# Reading a DUF86 Surface Through a Two-Helix Minibinder

The most distinctive residue at this site is a tryptophan: a broad, mostly nonpolar side chain beside a groove lined with greasy and charged residues. It belongs to the target, a bacterial DUF86 domain-containing protein. The binder is a 65-residue minibinder that lays two helices across the groove. Structures and outcomes alike are computed, not measured: each change in binding is a model's estimate of how good the interface looks.

Target sequence: MEKDDAIYVEDIVKACQKIIEYTEDFDADDFIGDSLTQDAVLRNFEVIGEAANKLPWKFVKTYPKFPIKDAIAMRNKVIHEYKNVDLDIVWDTVKKDIPRLLLISKKILKDLDSRTK

Starting binder sequence: MLSLAERVYAFARLMIQLAAREEGEDGDGDEDDEEFIRRLAHAVLFALAAARRREEEERRRRRRR

Predicted structure:
């Protein structure tokens, strides 16, 4: 377990917190109509993705590769359908999934801090 | 890429498995969990693809100037 792992998880926690903060008073129509907020949210999803990509490979390999077909299908969708439909999914993710990811990431970060002490 | 998408999906599934263990609930395999994985992976992959397009456009603008 490396100290760098905690840094990446900490980045995920902070990105989730920023996404929630930026959209706290928004509804879906507000988000769809506000390109500045859209860009700020997408930047923080980028941070989440980069952190996830850098986490130790042994964490990733611990779990079966069952989602590989879904990942290929999703990548193909992103290449072909990157307009307004994606904004609806982004908004759903912000409201339904980011709070859950934040709680999980905080838990992991606490576990990592306990082990390094 | 395929390895990036695989990592994002594996990350999302890891998050769900950790959440299920902490709550002590038997919620694995739920449609809500599969939707979480798909939505999170989609949003992350979309953001990464958009970032790459912005970088390519910036490089093209610099060359055209």
């Amino acid at each position: 377990m490396e100290k760098d792992d905690a840094i990446y998880v900490e980045d995920i926690v902070k990105a989730c917190q920023k996404i929630i903060e930026y959209t706290e008073d928004f509804d879906a129509d507000d988000f769809i109509g506000d390109s500045l907020t859209q860009d700020a949210v997408l930047r923080n999803f980028e941070v989440i993705g980069e952190a996830a990509n850098k986490l130790p490979w042994k964490f990733v390999k611990t779990y079966p590769k069952f989602p590989i077909k879904d990942a290929i299908a999703m990548r193909n969708k992103v290449i072909h359908e990157y307009k307004n439909v994606d904004l609806d999914i982004v908004w759903d993710t912000v409201k339904k999934d980011i709070p859950r990811l934040l709680l999980i990431s905080k838990k992991i970060l606490k576990d990592l801090d306990s082990r390094t002490k | 890429m395929l390895s990036l998408a695989e990592r994002v999906y594996a990350f999302a599934r890891l998050m769900i498995q950790l959440a299920a263990r902490e709550e002590g609930e038997d919620g694995d395999g739920d449609e809500d969990d599969e939707e979480f994985i798909r939505r999170l992976a989609h949003a992350v992959l979309f953001a990464l693809a958009a970032a790459r397009r912005r970088e390519e456009e910036e490089r093209r603008r610099r060359r055209r100037r």

The tryptophan is target Trp57. In the starting model, binder Arg7 packs on it. Farther along helix 1, Phe11 reaches target Ile12, Ala52, Leu55 and Leu101. On helix 2, Arg39 forms a salt bridge with target Asp97, and Phe46 covers Leu42 and Asp86. Each variant below is compared with the reference, the best design so far.

## E6Q/F46K

Binder Glu6, on helix 1, lightly brushes target Ile68 and Ala71. Phe46, on helix 2, packs on target Leu42 and Asp86. The edits put glutamine at 6 and lysine at 46. Is this variant predicted to improve on the reference?

Result: No, a large predicted step backward; the starting design remains the reference. The model cannot place the variant reliably, so its new contacts are unknown. Lysine may be a poor stand-in for phenylalanine's nonpolar packing, but the pair does not show which edit matters.

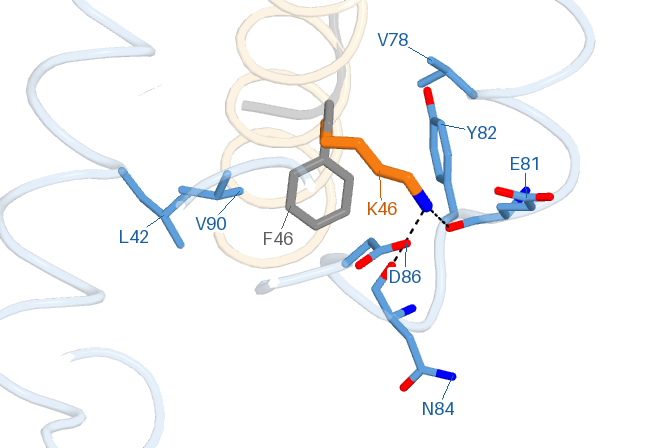
Close-up of F46K, with the old side chain gray, the new one orange and target residues, including Leu42, Val78 and Asp86, blue. In every panel, a dashed line is a polar contact in that particular model; the text counts only contacts that most of the models share.

## R21V/L40Q

Arg21, late in helix 1, has only slight contact with target Tyr63. Leu40, on helix 2, packs on target Leu101. They become valine and glutamine. What is the net predicted effect on binding?

Result: A large net loss in predicted binding; the reference is unchanged. Again no dependable pose emerges. A likely contributor is glutamine's polar end, ill-suited to the nonpolar Leu101, though R21V is not ruled out.

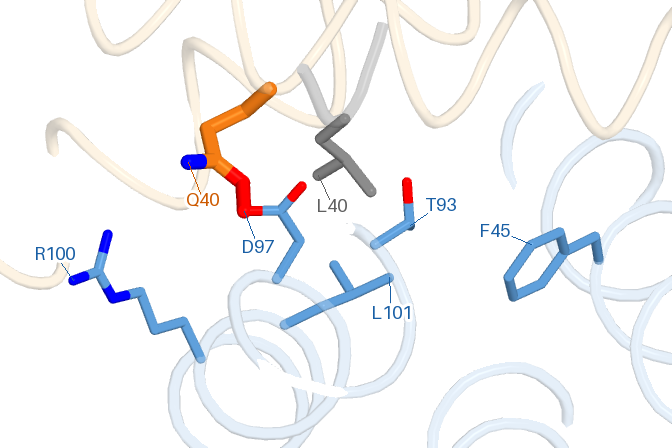
Close-up of L40Q near target Thr93, Asp97 and Leu101.

## L2P/R13Y

Leu2, in the loop before helix 1, has no lasting target contact. Arg13, on helix 1, packs on target Pro67. The edits bring in proline and tyrosine. Is L2P/R13Y likely to hurt the interaction with the target?

Result: No, it is predicted to help, and this variant becomes the reference. Pro2 now packs on target Trp57. Tyr13 packs on Tyr63, Phe66 and Pro67, and its side chain hydrogen-bonds to the backbone of Phe66. An aromatic ring probably suits this nonpolar patch, but the gain belongs to the pair.

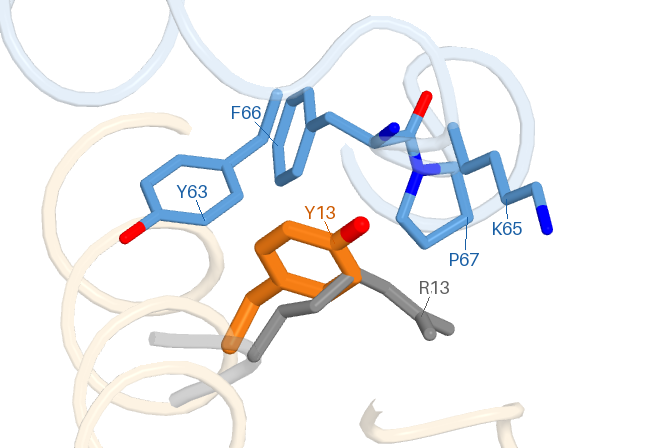
Close-up of R13Y near target Tyr63, Phe66 and Pro67.

## I16L/A41K

Ile16, on helix 1, makes marginal contact with target Arg100 and Ile104. Ala41, on helix 2, has no steady target contact. They become leucine and lysine. Would these edits hurt how the binder sticks to the target?

Result: Yes, they are predicted to hurt, and by a wide margin; the reference stays. The variant has no reliable modelled pose. I16L is a mild change, so the long, charged lysine replacing a small alanine is the likelier problem, though this is not isolated.

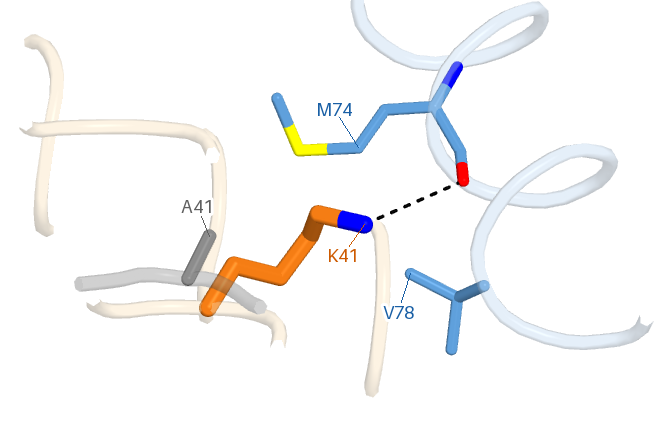
Close-up of A41K near target Met74 and Val78.

## E22D/F36E

Glu22, near the end of helix 1, sits close to target Asp111, a like charge. Phe36, early in helix 2, packs on target Asp97, Arg100 and Leu101. They become aspartate and glutamate. Does the variant bind more tightly than the reference?

Result: No; predicted binding is much weaker, and the reference is kept. The interface cannot be modelled with confidence. Glutamate at 36 loses an aromatic surface and adds negative charge near Asp97, a plausible liability, but E22D changes too.

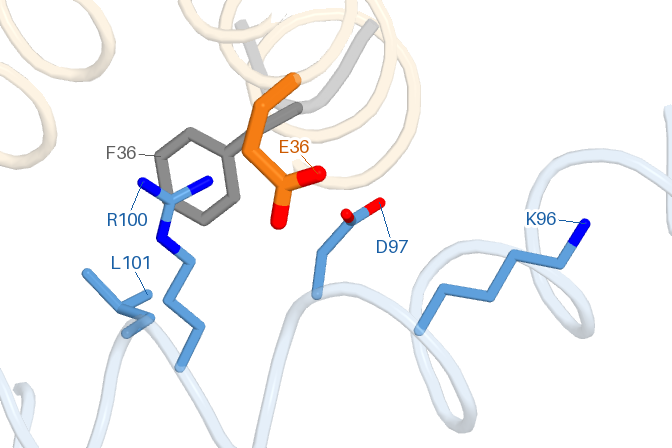
Close-up of F36E laid onto the earlier design's pose, near target Asp97, Arg100 and Leu101.

## Y9L/R53N

Tyr9, on helix 1, packs on target Phe66, Asp70, Ala71 and Met74. Arg53, on helix 2, uses its side chain to hydrogen-bond to the backbone of target Tyr82. They become leucine and asparagine. Is the variant predicted to be an improvement?

Result: No, a predicted step backward; the reference stands. Leu9 keeps only Ala71 and Met74, while Asn53 hardly reaches Tyr82 and loses the hydrogen bond. Both replacements are smaller, which probably explains the shrunken contacts, but their shares of the loss are unknown.

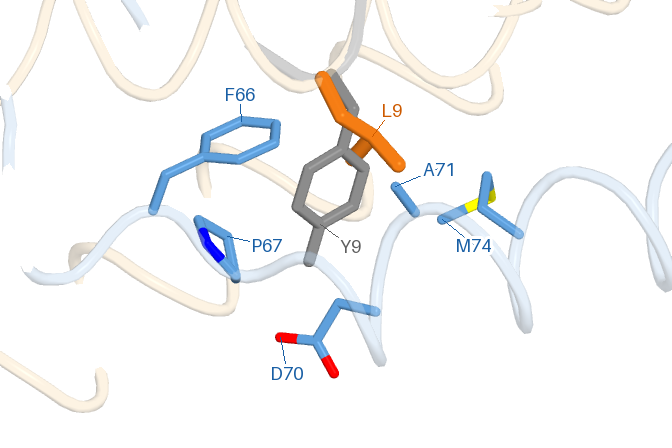
Close-up of Y9L near target Phe66, Asp70, Ala71 and Met74.

## L14R/I16A

Leu14, on helix 1, packs on target Phe59 and Tyr63. Ile16, two positions on, only grazes target Arg100 and Ile104. The edits make them arginine and alanine. What is the net predicted effect on binding?

Result: A large net gain in predicted binding; this variant becomes the reference. The Arg14 side chain hydrogen-bonds to the backbone of Phe59 and packs on Phe59, Val60 and Thr62. Ala16 makes only slight contact with Arg100. Nearby, Arg7 gains a side-chain hydrogen bond to the backbone of Leu55, although Tyr13 gives up Phe66 and Pro67. Arginine's mix of packing and polarity may suit this stretch, but I16A could contribute as well.

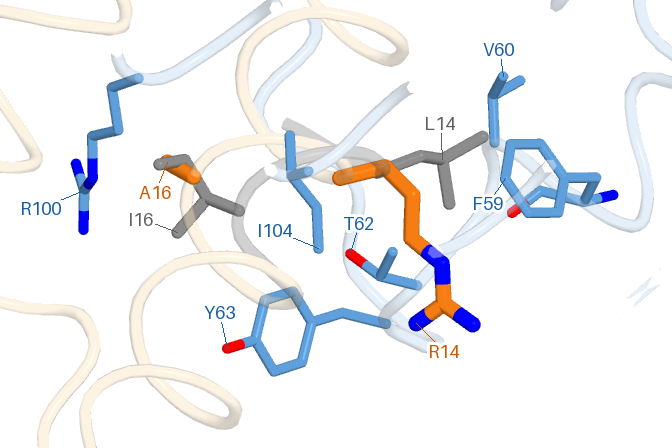
Close-up of L14R and I16A near target Phe59, Val60, Thr62 and Arg100.

## D30N/F46R

Asp30, at the start of helix 2, has no steady target contact. Phe46 now packs on target Leu42, Val78, Asp86 and Val90. They become asparagine and arginine. Is D30N/F46R likely to hurt the interaction?

Result: No, the predicted interaction stays about the same, and the edits are not carried forward. Asn30 still touches nothing steadily. Arg46 forms a salt bridge with Asp86 and a side-chain hydrogen bond to the backbone of Val78, but no longer packs on Leu42 or Val90. The polar gains may roughly offset the lost nonpolar packing.

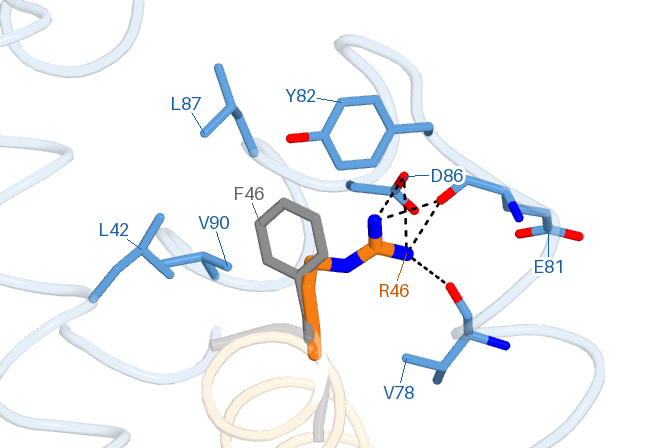
Close-up of F46R near target Leu42, Val78, Asp86 and Val90.

## A10V/R14H

Ala10, on helix 1, packs on target Trp57, Val60 and Phe66. Arg14 hydrogen-bonds to the backbone of Phe59 and packs on Phe59, Val60 and Thr62. They become valine and histidine. Would these edits hurt how the binder sticks?

Result: Yes, they are predicted to hurt; the reference holds. Val10 keeps only Phe66. His14 packs on Phe59 and Tyr63 but makes no hydrogen bond. Histidine is shorter than arginine, which may explain the lost reach, though the added bulk at 10 could matter too.

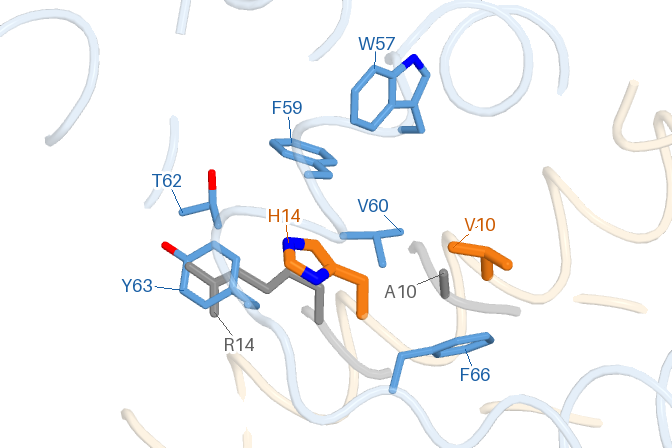
Close-up of R14H and A10V near target Trp57, Phe59, Val60 and Phe66.

## H42Y/F46L

His42, on helix 2, packs on target Met74, Val78 and Ile89 and hydrogen-bonds to Asp86. Phe46 has the contacts described for D30N/F46R. They become tyrosine and leucine. Does this variant bind more tightly than the reference?

Result: No, predicted binding is essentially unchanged, and the reference stays. Tyr42 keeps the packing, adds Lys77 and Asp86, and hydrogen-bonds through its side chain to the backbone of Asp86. Leu46 shifts to Tyr82 and Val85. A benefit at 42 might be cancelled by the smaller residue at 46, but this pair cannot show it.

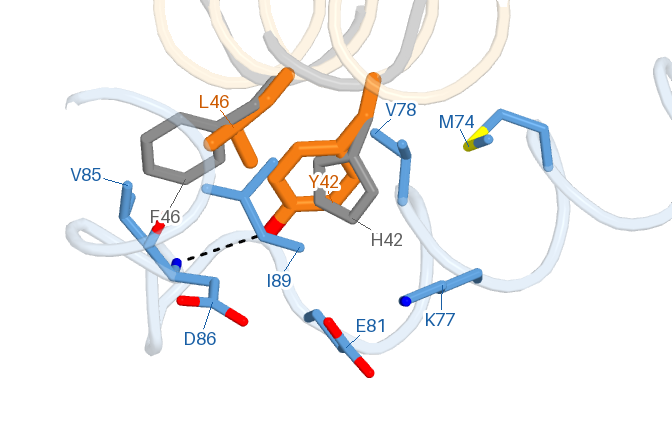
Close-up of H42Y and F46L near target Met74, Val78, Val85 and Asp86.

## P2G/Y13P

Pro2, in the leading loop, packs on target Trp57. Tyr13, in the middle of helix 1, packs on target Tyr63. They become glycine and proline. Is the variant predicted to improve on the reference?

Result: No, a large predicted step backward; the reference is retained. The model finds no trustworthy pose. Proline inside a helix disrupts its hydrogen bonding, so Y13P is the likelier cause, although P2G also removes a side chain from Trp57.

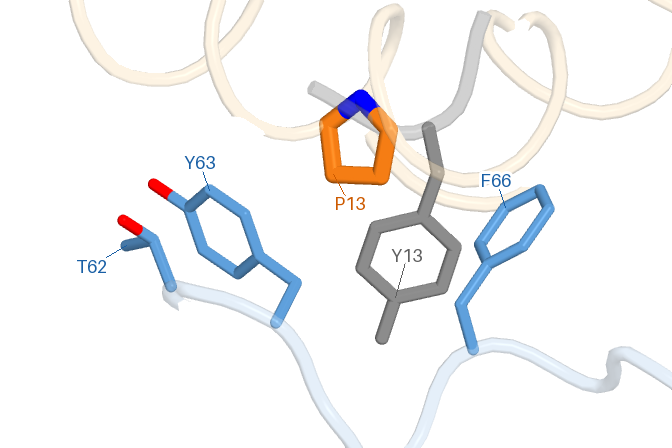
Close-up of Y13P near target Thr62, Tyr63 and Phe66.

## D33Y/V44Y

Asp33, early in helix 2, forms a salt bridge with target Arg100. Val44, farther along, lightly touches target Phe45, Ile48 and Gly49. Both become tyrosine. What is the net predicted effect on binding?

Result: A large net loss in predicted binding; the reference remains. Tyr33 packs on Arg100, and Tyr44 packs on Gly49. The whole pose shifts: Asp32 takes up a salt bridge with Arg100, while Leu4 loses Asn53 and Phe11 loses Leu101. The bulk of tyrosine at 44 may force the shift, but the edits are not separated.

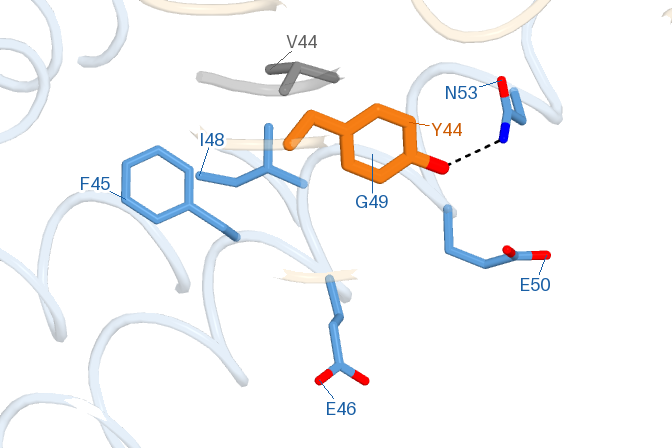
Close-up of V44Y near target Phe45, Ile48 and Gly49.

## M1S/H42Y

Met1, at the very start of the chain, has no steady target contact. His42 again packs on Met74, Val78 and Ile89 and hydrogen-bonds to Asp86. They become serine and tyrosine. Is M1S/H42Y likely to hurt the interaction?

Result: No, it is predicted to help, and this variant becomes the reference. Ser1 still touches nothing steadily. Tyr42 adds packing on Lys77 and Asp86 and a side-chain hydrogen bond to the backbone of Asp86. The contacts therefore point to tyrosine's larger, still polar side chain, without excluding a role for M1S.

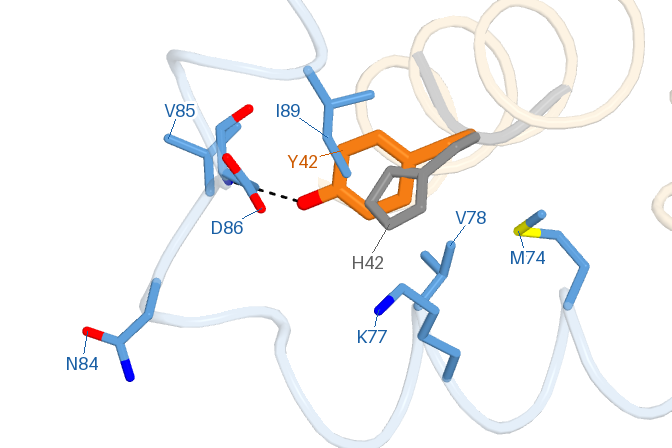
Close-up of H42Y near target Met74, Lys77, Val78 and Asp86.

## V44L/A47V

Val44 now packs on target Ile48. Ala47, also on helix 2, packs on target Leu42, Phe45 and Glu46. They become leucine and valine. Would these edits hurt how the binder sticks?

Result: No, likely no real effect is predicted; the reference is unchanged. Leu44 adds Phe45 and Gly49, while Val47 keeps the same three partners. Elsewhere, Arg39 loses its backbone hydrogen bond to Thr93. That loss may offset the extra packing.

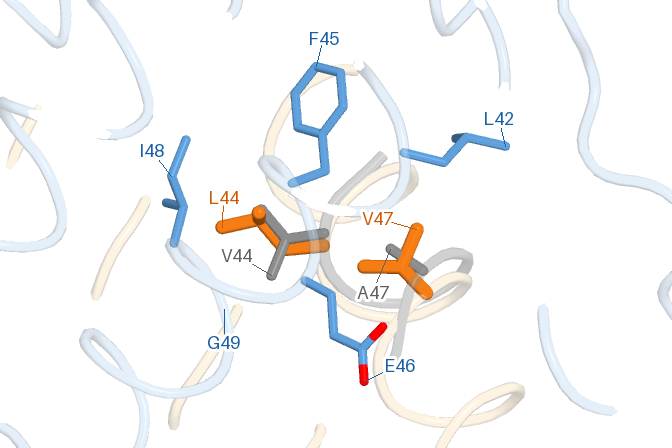
Close-up of A47V and V44L near target Leu42, Phe45, Ile48 and Gly49.

## E25R/F46R

Glu25, in the loop between the helices, has no steady target contact. Phe46 now packs on target Leu42, Tyr82 and Val85. Both become arginine. Does the variant bind more tightly than the reference?

Result: No, predicted binding is essentially unchanged; neither edit is kept. Arg25 sits near the like-charged Arg100. Arg46 packs on Val78, Tyr82 and Val85, with a side-chain hydrogen bond to the backbone of Tyr82. Arginine's long side chain can apparently replace much of phenylalanine's contact here.

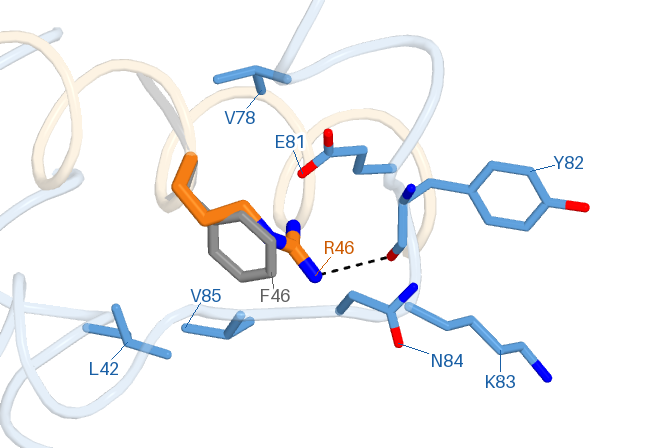
Close-up of F46R near target Leu42, Val78, Tyr82 and Val85.

## E6Y/L18V

Glu6 now packs on target Phe66. Leu18, on helix 1, packs on target Phe59, Ile104 and Ile108. They become tyrosine and valine. Is the variant predicted to be an improvement?

Result: No, a predicted step backward; the reference stands. Tyr6 gains Trp57 and Ile68, yet Val18 keeps only Ile104. The smaller valine probably leaves nonpolar surface uncovered, and the extra aromatic contact does not make up for the combined changes.

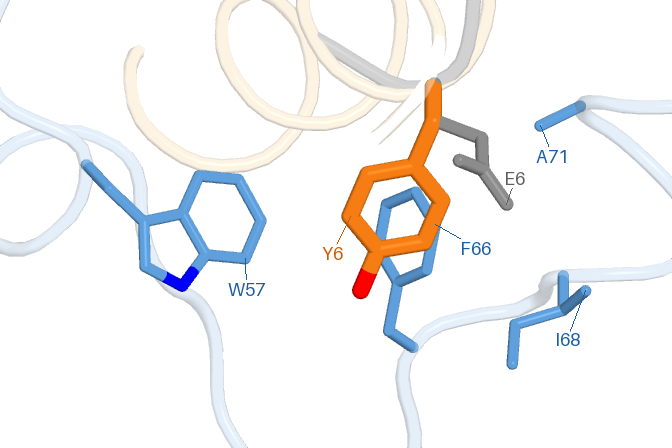
Close-up of E6Y near target Trp57, Phe66 and Ile68.

## L40M/L48P

Leu40 packs on target Leu101. Leu48, farther along helix 2, packs on target Glu46 and Gly49. They become methionine and proline. What is the net predicted effect on binding?

Result: A net loss in predicted binding; the reference is kept. Met40 gains Thr93 and Asp97, but Pro48 retains only Glu46. Proline's disruption of helical hydrogen bonding is a likely cause, though L40M is not cleared.

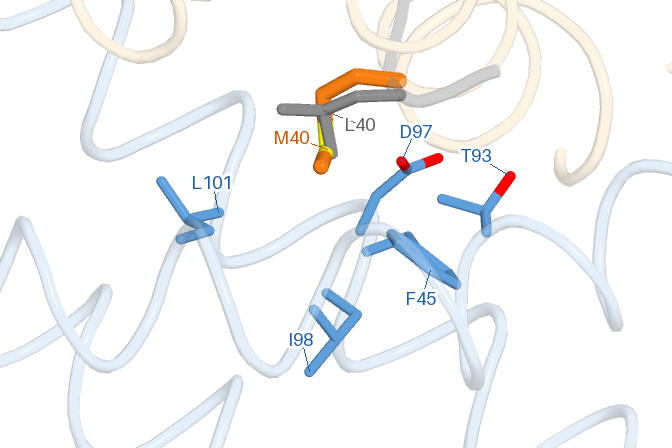
Close-up of L40M near target Thr93, Asp97 and Leu101.

## Y9F/L40I

Tyr9 now packs on target Pro67, Asp70, Ala71 and Met74. Leu40 packs on Leu101. They become phenylalanine and isoleucine. Is Y9F/L40I likely to hurt the interaction?

Result: No, the predicted interaction stays about the same, and the reference remains. Phe9 keeps everything but Pro67. Ile40 trades Leu101 for Thr93 and Asp97. Retaining the aromatic ring probably preserves most of what position 9 offers.

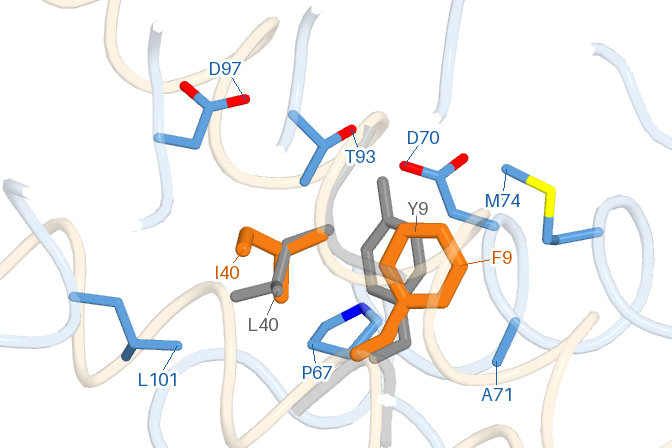
Close-up of Y9F and L40I near target Asp70, Ala71, Met74 and Leu101.

## L18I/Y42F

Leu18 packs on target Phe59, Ile104 and Ile108. Tyr42 packs on Met74, Lys77, Val78, Asp86 and Ile89 and hydrogen-bonds to the backbone of Asp86. They become isoleucine and phenylalanine. Would these edits hurt how the binder sticks?

Result: Yes, they are predicted to hurt; the reference stays. Ile18 loses Phe59. Phe42 loses Lys77, Asp86 and the hydrogen bond, as expected without tyrosine's hydroxyl. Either edit could account for the decline.

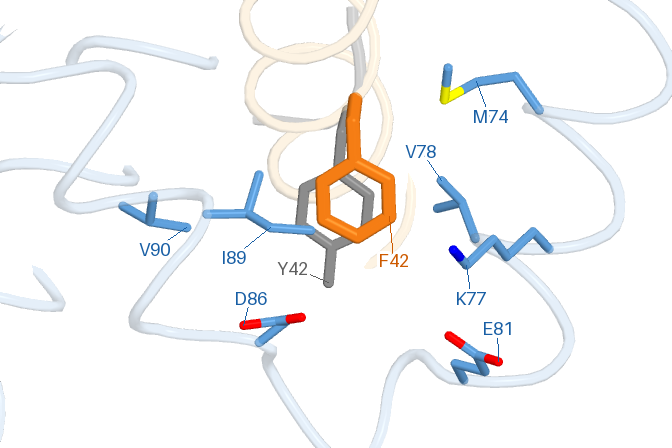
Close-up of Y42F near target Met74, Lys77, Val78 and Asp86.

## The Best Design

The overall best is the M1S/H42Y variant, which also carries L2P/R13Y and L14R/I16A. Its predicted binding is far better than the starting design's, and its modelled interface is confident.

Final binder sequence: SPSLAERVYAFAYRMAQLAAREEGEDGDGDEDDEEFIRRLAYAVLFALAAARRREEEERRRRRRR

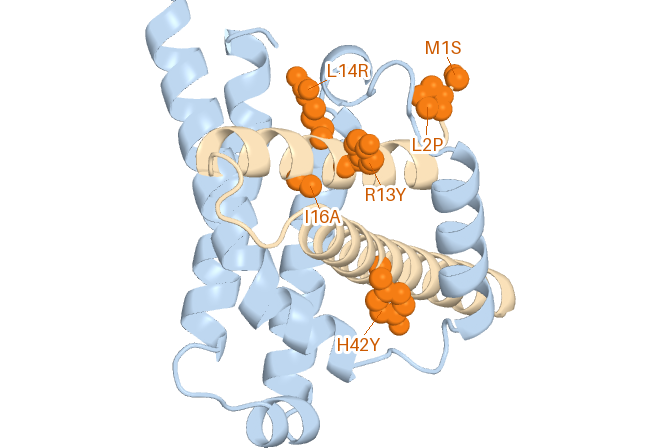
The whole final complex, target pale blue and binder pale orange, with side chains that differ from the start as orange spheres.

## What This Target Wants from a Binder

Along helix 1, the predictions favor nonpolar and aromatic side chains. Position 9 seems to want an aromatic ring: phenylalanine is tolerated, while leucine appears in a weaker pair. Leucine looks best at 18, since both valine and isoleucine lose contacts in weaker pairs. Tyrosine at 13 and arginine at 14 arrive in improved pairs, with arginine offering both packing and a hydrogen bond near Phe59.

On helix 2, tyrosine at 42 is the favored choice, combining nonpolar packing with a hydrogen bond at Asp86. Position 46 is more forgiving: leucine and arginine both appear in neutral pairs, so the lysine failure may owe something to its partner, E6Q. Position 40 accepts isoleucine, but glutamine there coincides with a collapse. Phe36 and the Arg39 salt bridge with Asp97 look worth keeping, although Arg39 is never varied.

The predictions advise against proline within either helix, and urge caution with lysine at 41, glutamate at 36 and tyrosine at 44. Each of these comes paired with another edit, so they are warnings, not proofs. The broader pattern is to cover the nonpolar groove snugly, and to place polar groups where they can meet Asp86, Asp97 or an exposed backbone.